# Substitutions in a minibinder against ABC-three component system middle component 6

The target was ABC-three component system middle component 6 from Pseudomonadota, possibly a single domain of it.

Target sequence: MLLPREQSPWNCGYYLGAMALQALSQAPASKLDLPSLQDQMSLLTKRPISPTQVVAAAAWLYLIDAVRLDETGALQKCN

Starting minibinder: SKESEEALIELFEKFVALLQILENAVEDPEKYDISIEELSKMVDDLKEEVKKAKEEASKEKKKKFKFFFYVYEFLLKQIEKLLKELKELQS

The two are predicted to dock like this:
């Protein structure tokens, strides 16, 4: 039995990307490392976010230039 | 460089597969027959693949490869956490 389709890394990137952006906007300096982003996304969606889900969201945001990777290894919103 | 990107995507998929195996094993240890020793070897093999991929990627000096390794570092930490949890369940 497969997990729900909205949780697959590639098919859920748009939705999870929006949640990741919201989490970043609420964070100090609009940046979070991946573990913190995962936790904040779990709070926003009210369900556990898997490591692959947070990575899929981050990858999608990076691909569209919505985030950048700063020198400390945190993801930062690009405005 | 397209071949390098495909290799990095393939490596990412290996991480995802191993994570899924570990997550399932922690959730229901009695259903899985892969030993801790086999899982530990798979983790060690992934670490070696990352090391080799990092050396190859440094030859091309592309910024987007930095994002792949950032992701691998995070996934390795998650994998090691799950492997530790599984070891504790069996002790």
């Amino acid at each position: 039995m497969l997990l729900p389709r909205e949780q697959s890394p590639w098919n859920c990137g748009y939705y999870l990307g929006a949640m990741a952006l919201q989490a970043l906007s609420q964070a100090p300096a609009s940046k979070l490392d991946l573990p913190s982003l995962q936790d904040q996304m779990s709070l926003l969606t009210k369900r556990p976010i898997s490591p692959t889900q947070v990575v899929a969201a981050a990858a999608w945001l990076y691909l569209i230039d919505a985030v950048r990777l700063d020198e400390t290894g945190a993801l930062q919103k690009c405005n | 460089s397209k071949e390098s990107e495909e290799a990095l995507i393939e490596l990412f998929e290996k991480f995802v597969a191993l994570l899924q195996i570990l997550e399932n094993a922690v959730e229901d240890p009695e259903k899985y027959d892969i030993s801790i020793e086999e899982l530990s070897k798979m983790v060690d093999d992934l670490k070696e693949e990352v090391k080799k991929a990092k050396e190859e990627a440094s030859k091309e000096k592309k910024k987007k490869f930095k994002f792949f390794f950032y992701v691998y570092e995070f996934l390795l930490k998650q994998i090691e956490k799950l492997l530790k949890e599984l070891k504790e369940l069996q002790s």

All structures and changes in binding described here were computed, and none was measured.

## The target's helical face

In the first mutant, E23F+F67I, the binder lost Glu23 on helix 1, which grazed target Pro51, and Phe67 on helix 3, which lay against target Ala58, Ala59 and Tyr62. It ranked worse than the starting design, which remained the current lead. No reliable pose emerged. Alanines leave room for a broad ring, which isoleucine may have failed to replace.

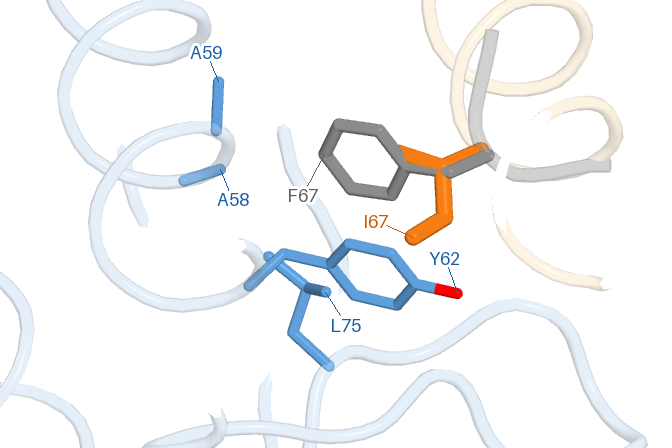
F67I, overlaid on the earlier design's pose, with the old side chain gray, the new one orange, and target Ala58, Ala59, Tyr62 and Leu75 blue. Each close-up shows one of several predicted models, with close polar atoms joined by dashes; the description keeps to bonds found in a majority of the models.

E23L+Q78A replaced the same glutamate along with binder Gln78, which rested on target Pro51 from helix 3. This mutant underperformed in silico and could not be placed with confidence. Both polar side chains bordering the proline had gone, and either loss could have mattered.

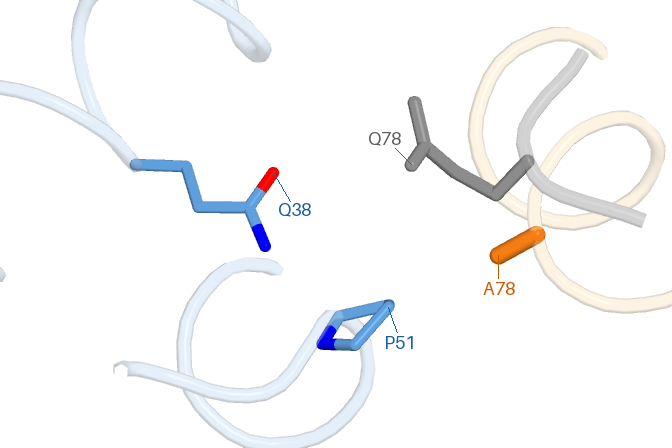
Q78A with target Gln38 and Pro51.

F12K+F67V exchanged two binder rings, Phe12 of helix 1, which met target Val55, and Phe67, over the target's alanine pair. The result was a poorer predicted binder with an uncertain pose. A charge and a smaller side chain probably covered this nonpolar surface less well.

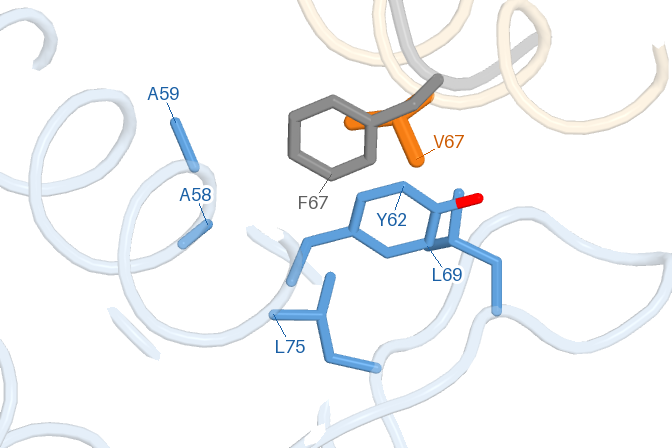
F67V with target Ala58, Ala59, Tyr62, Leu69 and Leu75.

Q20L+F74M paired binder Gln20, which had no stable contact, with Phe74, whose ring sat among target Leu34, Pro35, Pro51, Val54 and Val55. The modelled interface deteriorated, and no dependable pose was found. Flexible methionine may have filled that hydrophobic pocket less well than a flat ring.

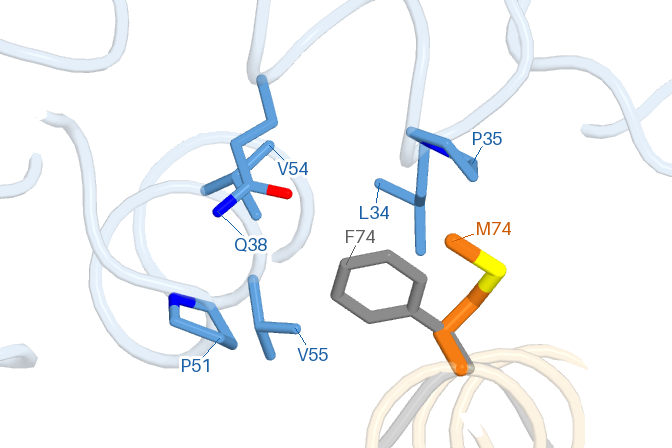
F74M, overlaid on the earlier design's pose, with target Leu34, Pro35, Gln38, Pro51, Val54 and Val55.

## The target's strands and the adjoining helix

Y70V+E73D altered helix 3 of the binder. Tyr70 had touched target Leu34, Leu69, Gly73 and Leu75 and hydrogen-bonded to the Gly73 backbone, while Glu73 had no lasting partner. The mutant ranked better and became the current lead. Val70 retained only target Leu69 and Gly73, Asp73 stayed unengaged, and binder Lys66 gained a hydrogen bond to the backbone of target Asp70. A compact residue may have let the helix settle against the strands, although the shrunken contact area does not itself explain the gain.

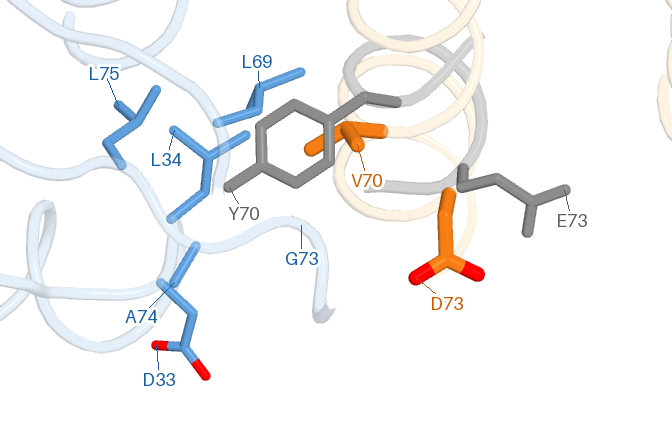
Y70V+E73D with target Asp33, Leu34, Leu69, Gly73, Ala74 and Leu75.

F12V+F67Y revisited binder Phe12, on target Val55, and Phe67, which now reached target Leu69 as well as Ala58, Ala59 and Tyr62. It ranked far worse, without a trustworthy pose. Valine has less reach than phenylalanine, and tyrosine may have pushed a hydroxyl into a nonpolar site.

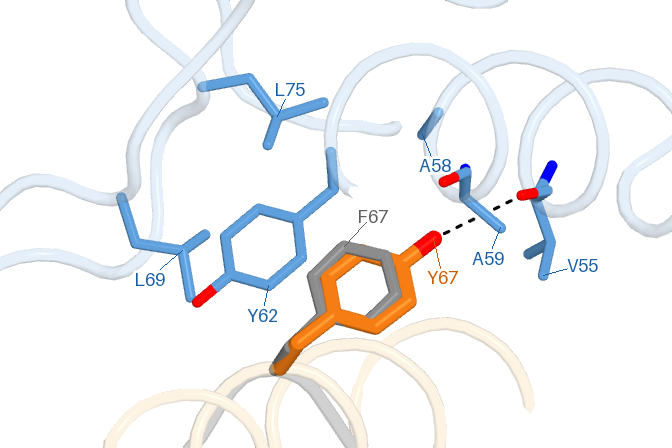
F67Y with target Val55, Ala58, Ala59, Tyr62, Leu69 and Leu75.

In K64F+L75M, the helix 3 residues replaced were Lys64, which brushed target Tyr62, and Leu75, which lay on target Val55. The modelled interface improved, and both substitutions were carried forward. Phe64 only skimmed target Tyr62 and Leu63, and Met75 stayed on Val55. Elsewhere, binder Lys66 lost its hydrogen bond, but Phe12 reached target Ala59 and Glu23 bonded to both the backbone and side chain of target Thr52. The benefit may therefore have come from a better seating of helix 1.

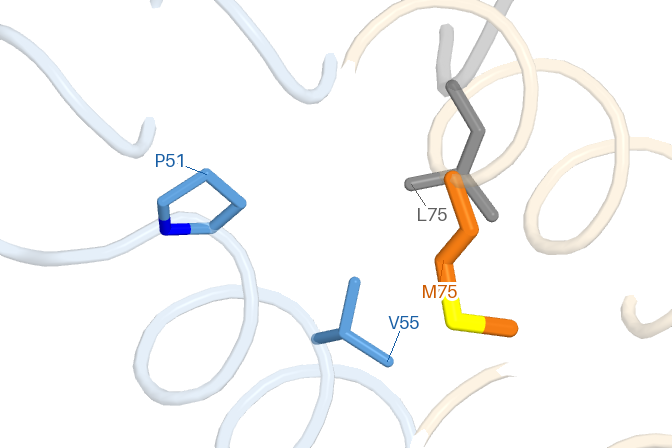
L75M with target Pro51 and Val55.

## Around target Pro51 and Val55

E13L+Q78V changed binder Glu13, in faint contact with target Leu2 from helix 1, and Gln78, on target Pro51. The pair was expected to hurt binding severely. Leu13 found no stable partner, while Val78 still met the proline. These contacts hardly explain so large a drop, though valine's modest helix propensity may have contributed.

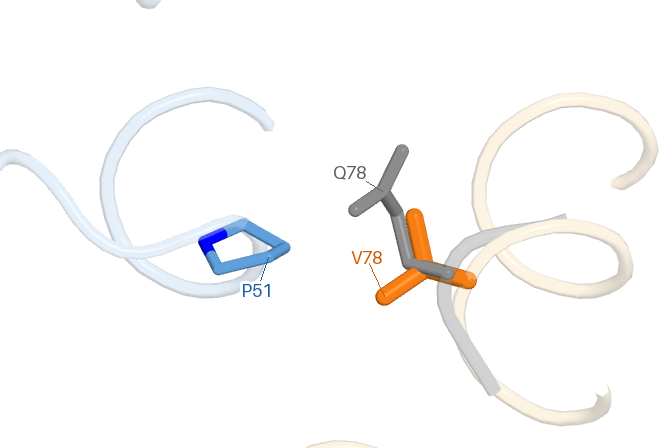
Q78V with target Pro51.

E13I+L19Y combined another substitution of that glutamate with one of binder Leu19, also on helix 1 and resting on target Pro51. This was a much poorer predicted binder. Ile13 made no lasting contact, Tyr19 spanned target Pro51 and Thr52, and binder Met75 reached Pro51. However, binder Glu23 lost its bonds to Thr52, and Phe12 left target Ala59. The bulky ring may have displaced helix 1.

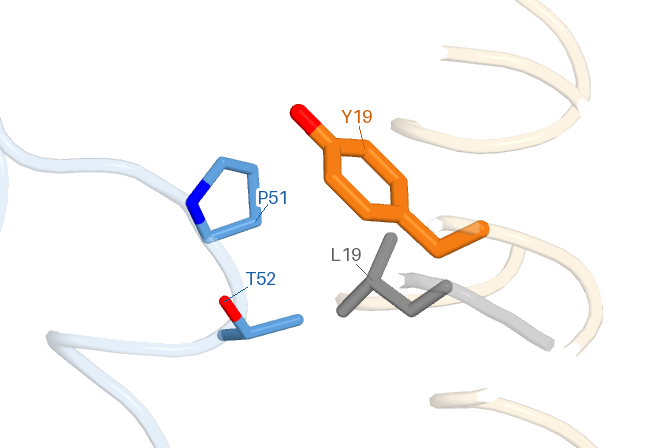
L19Y with target Pro51 and Thr52.

On helix 3 of the binder, K66R+V71Y replaced Lys66, lying along target Leu69, and Val71, against target Val55. The mutant underperformed badly in silico and had no convincing pose. Since arginine preserves lysine's charge, crowding by the much larger tyrosine seemed the likelier cause.

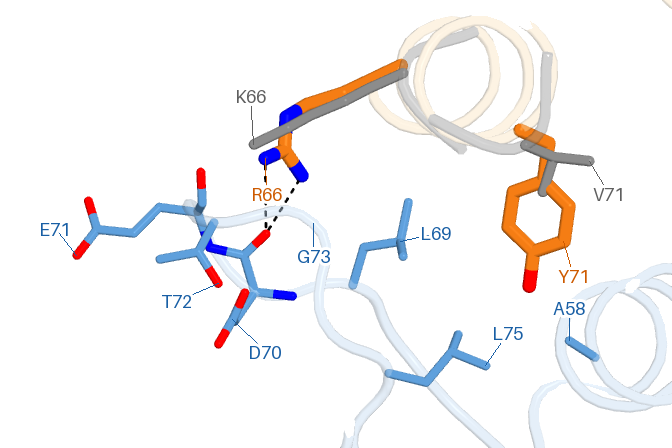
K66R+V71Y with target Ala58, Leu69, Asp70, Glu71, Thr72, Gly73 and Leu75.

F64Y+F74I involved binder Phe64, at the fringe of target Tyr62 and Leu63, and Phe74, in the pocket beside target Val55. The modelled interface deteriorated sharply, leaving the pose unresolved. Branched isoleucine plausibly could not reproduce the ring's fit.

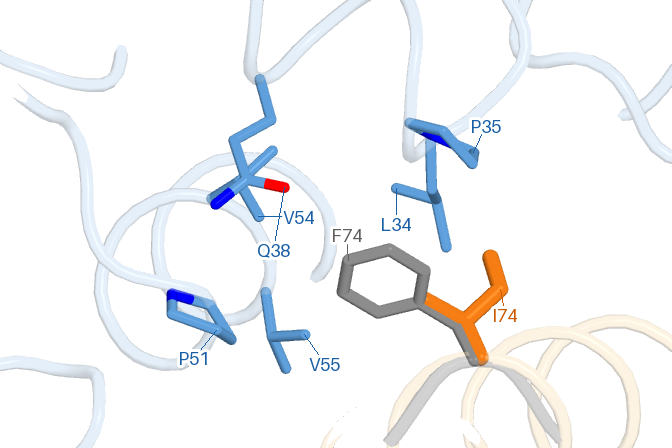
F74I, overlaid on the earlier design's pose, with target Leu34, Pro35, Gln38, Pro51, Val54 and Val55.

F12K+F64L removed the binder ring covering target Val55 and Ala59 and the one skimming target Tyr62 and Leu63. It ranked worse than the current lead. Lys12 merely grazed Val55, and Leu64 only brushed Tyr62. Binder Lys66 regained its bond to target Asp70, but Glu23 lost those to Thr52. Thinner hydrophobic cover may have loosened helix 1.

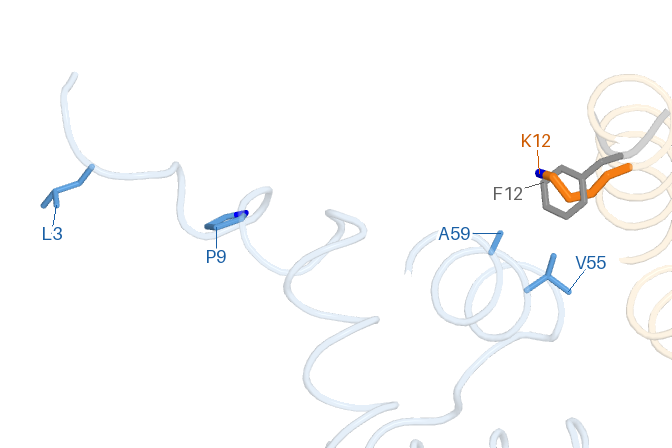
F12K with target Leu3, Pro9, Val55 and Ala59.

## Target Tyr62, the pocket and the periphery

K63L+F74L changed binder Lys63, on helix 3 and joined to target Tyr62 by a backbone hydrogen bond, together with the pocket residue Phe74. Predicted binding fell steeply, and no pose was credible. Like methionine and isoleucine, leucine may have been an inadequate substitute for the ring, though each was tested alongside another substitution.

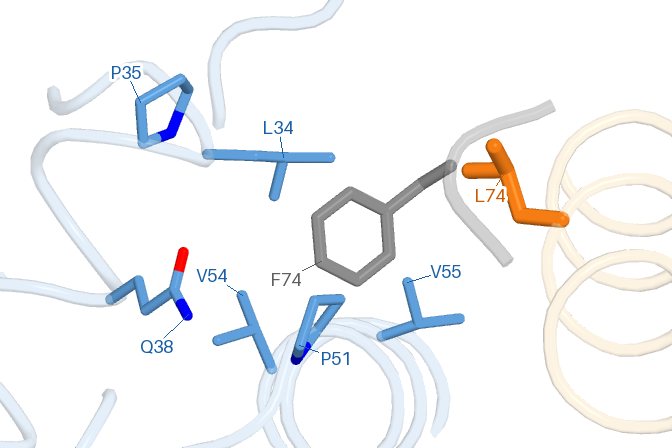
F74L with target Leu34, Pro35, Gln38, Pro51, Val54 and Val55.

L19F+F64Y enlarged binder Leu19, on target Pro51, and added a hydroxyl to Phe64, at the edge of target Tyr62 and Leu63. The mutant underperformed in silico. Phe19 covered Pro51 and Thr52, Tyr64 settled against Tyr62, binder Met75 reached Pro51, and binder Lys66 bonded to target Asp70. Yet the Glu23 bonds to Thr52 and the Phe12 contact with Ala59 vanished, as with L19Y, again suggesting that a ring here shifted helix 1. That Tyr64 allowed a pose also pointed to F74I as the more disruptive half of F64Y+F74I.

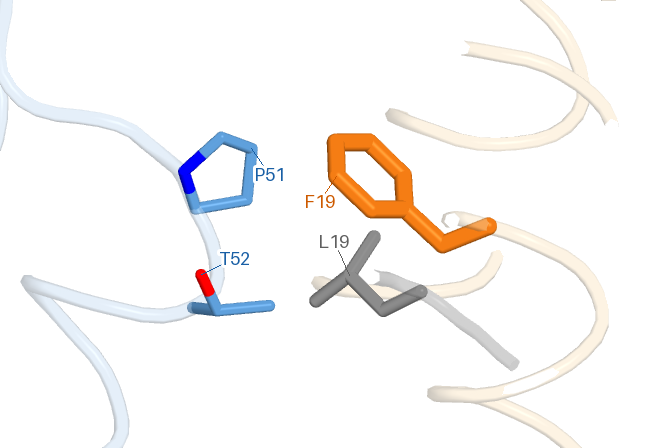
L19F with target Pro51 and Thr52.

K63L+V70E replaced binder Lys63, with its backbone bond to target Tyr62, and Val70, which now touched only target Leu69. The combination was expected to hurt binding. Leu63 kept the bond, and Glu70 met target Leu69 and Gly73, where a carboxylate may have been poorly accommodated. The surviving pose implicated F74L in the earlier collapse of K63L+F74L.

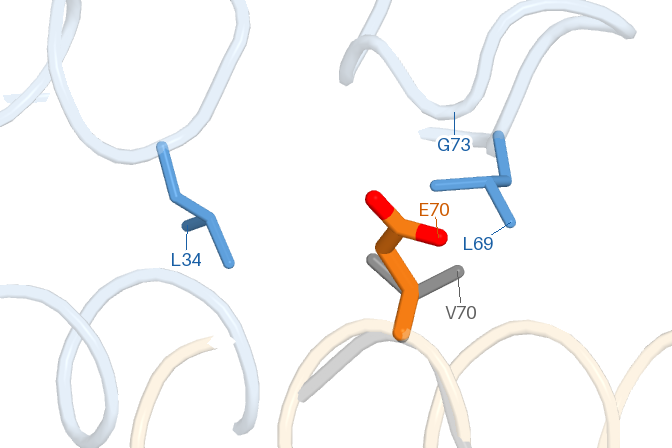
V70E with target Leu34, Leu69 and Gly73.

E23S+M75V shortened binder Glu23, hydrogen-bonded to target Thr52, and Met75, on target Val55. It ranked far worse and could not be positioned reliably. Serine was probably too short to reach the threonine, and valine may have left a gap beside Val55.

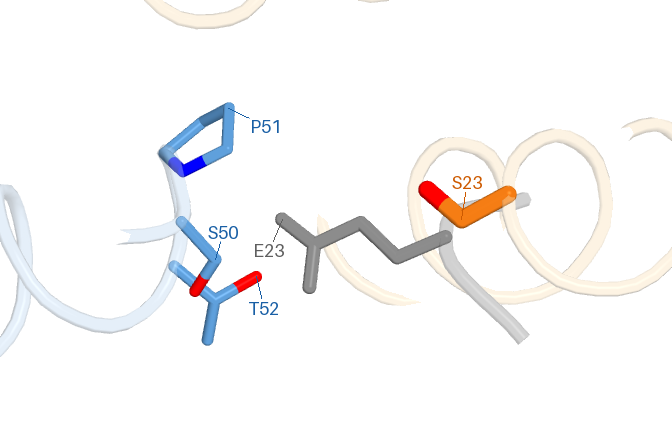
E23S with target Ser50, Pro51 and Thr52.

K62T+K63D removed two binder lysines, Lys62 in the loop before helix 3, with no stable contact, and Lys63, with its backbone bond to target Tyr62. The mutant outperformed the current lead in silico and replaced it. Thr62 remained unengaged and Asp63 only grazed Tyr62, but binder Phe64 now pressed against target Tyr62 and Leu63, and Phe12 reached target Trp10. Threonine and aspartate suit the beginning of a helix, so the pair may have acted indirectly by steadying helix 3.

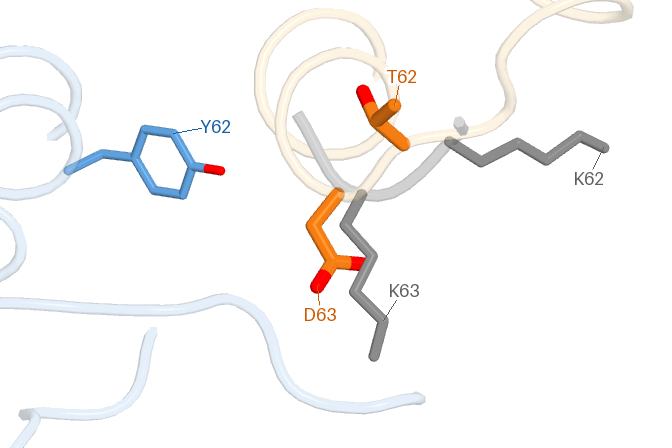
K62T+K63D with target Tyr62.

L18D+E56V altered binder Leu18 on helix 1 and Glu56 on helix 2, neither in steady contact with the target. The mutant was a poorer predicted binder and was not kept. Neither new residue engaged the target, and binder Leu19 lost a contact with target Thr52. Both substitutions lower helix propensity, so the cost may have arisen within the binder's own fold.

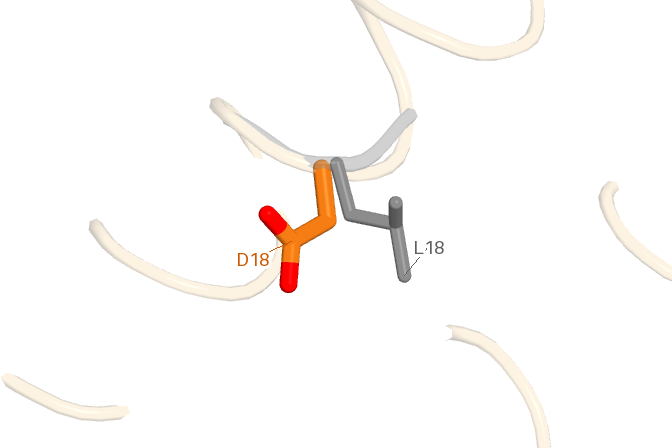
L18D, with no target residue near enough to be drawn.

## What the target wants from a binder

The best design carried Y70V+E73D, K64F+L75M and K62T+K63D. It ranked far better than the starting design, and its interface was predicted with confidence.

Final sequence: SKESEEALIELFEKFVALLQILENAVEDPEKYDISIEELSKMVDDLKEEVKKAKEEASKEKTDFFKFFFVVYDFMLKQIEKLLKELKELQS

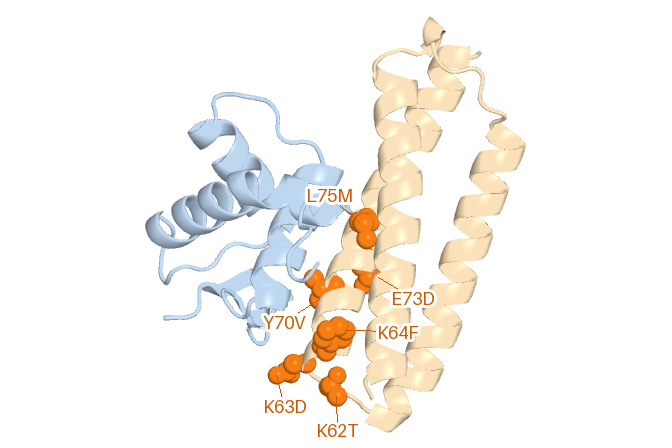
The final complex, with the target pale blue, the binder pale orange, and side chains that differ from the start as orange spheres.

The predictions favored a hydrophobic core built on three binder phenylalanines: Phe74 in the pocket of target Leu34, Pro35, Pro51, Val54 and Val55; Phe67 across target Ala58, Ala59, Tyr62, Leu69 and Leu75; and Phe12 over target Trp10, Val55 and Ala59. Around them, the preferred binder residues were compact valines at 70 and 71, Met75 on target Val55, Leu19 on target Pro51 and Thr52, and Phe64 on target Tyr62 and Leu63.

At the rim, the predictions favored long polar side chains on the binder, with Glu23 hydrogen-bonded to target Thr52, Glu13 bonded to target Trp10, Gln78 on target Pro51 and Lys66 along target Leu69. Short polar residues suited the start of helix 3.

Because substitutions were always paired, these preferences remain inferences. Within that limit, the predictions argued against replacing the three core rings, adding aromatic bulk at binder position 19 or 71, placing charge at 12 or 70, and trading the polar residues at 13, 23 and 78 for shorter or hydrophobic ones.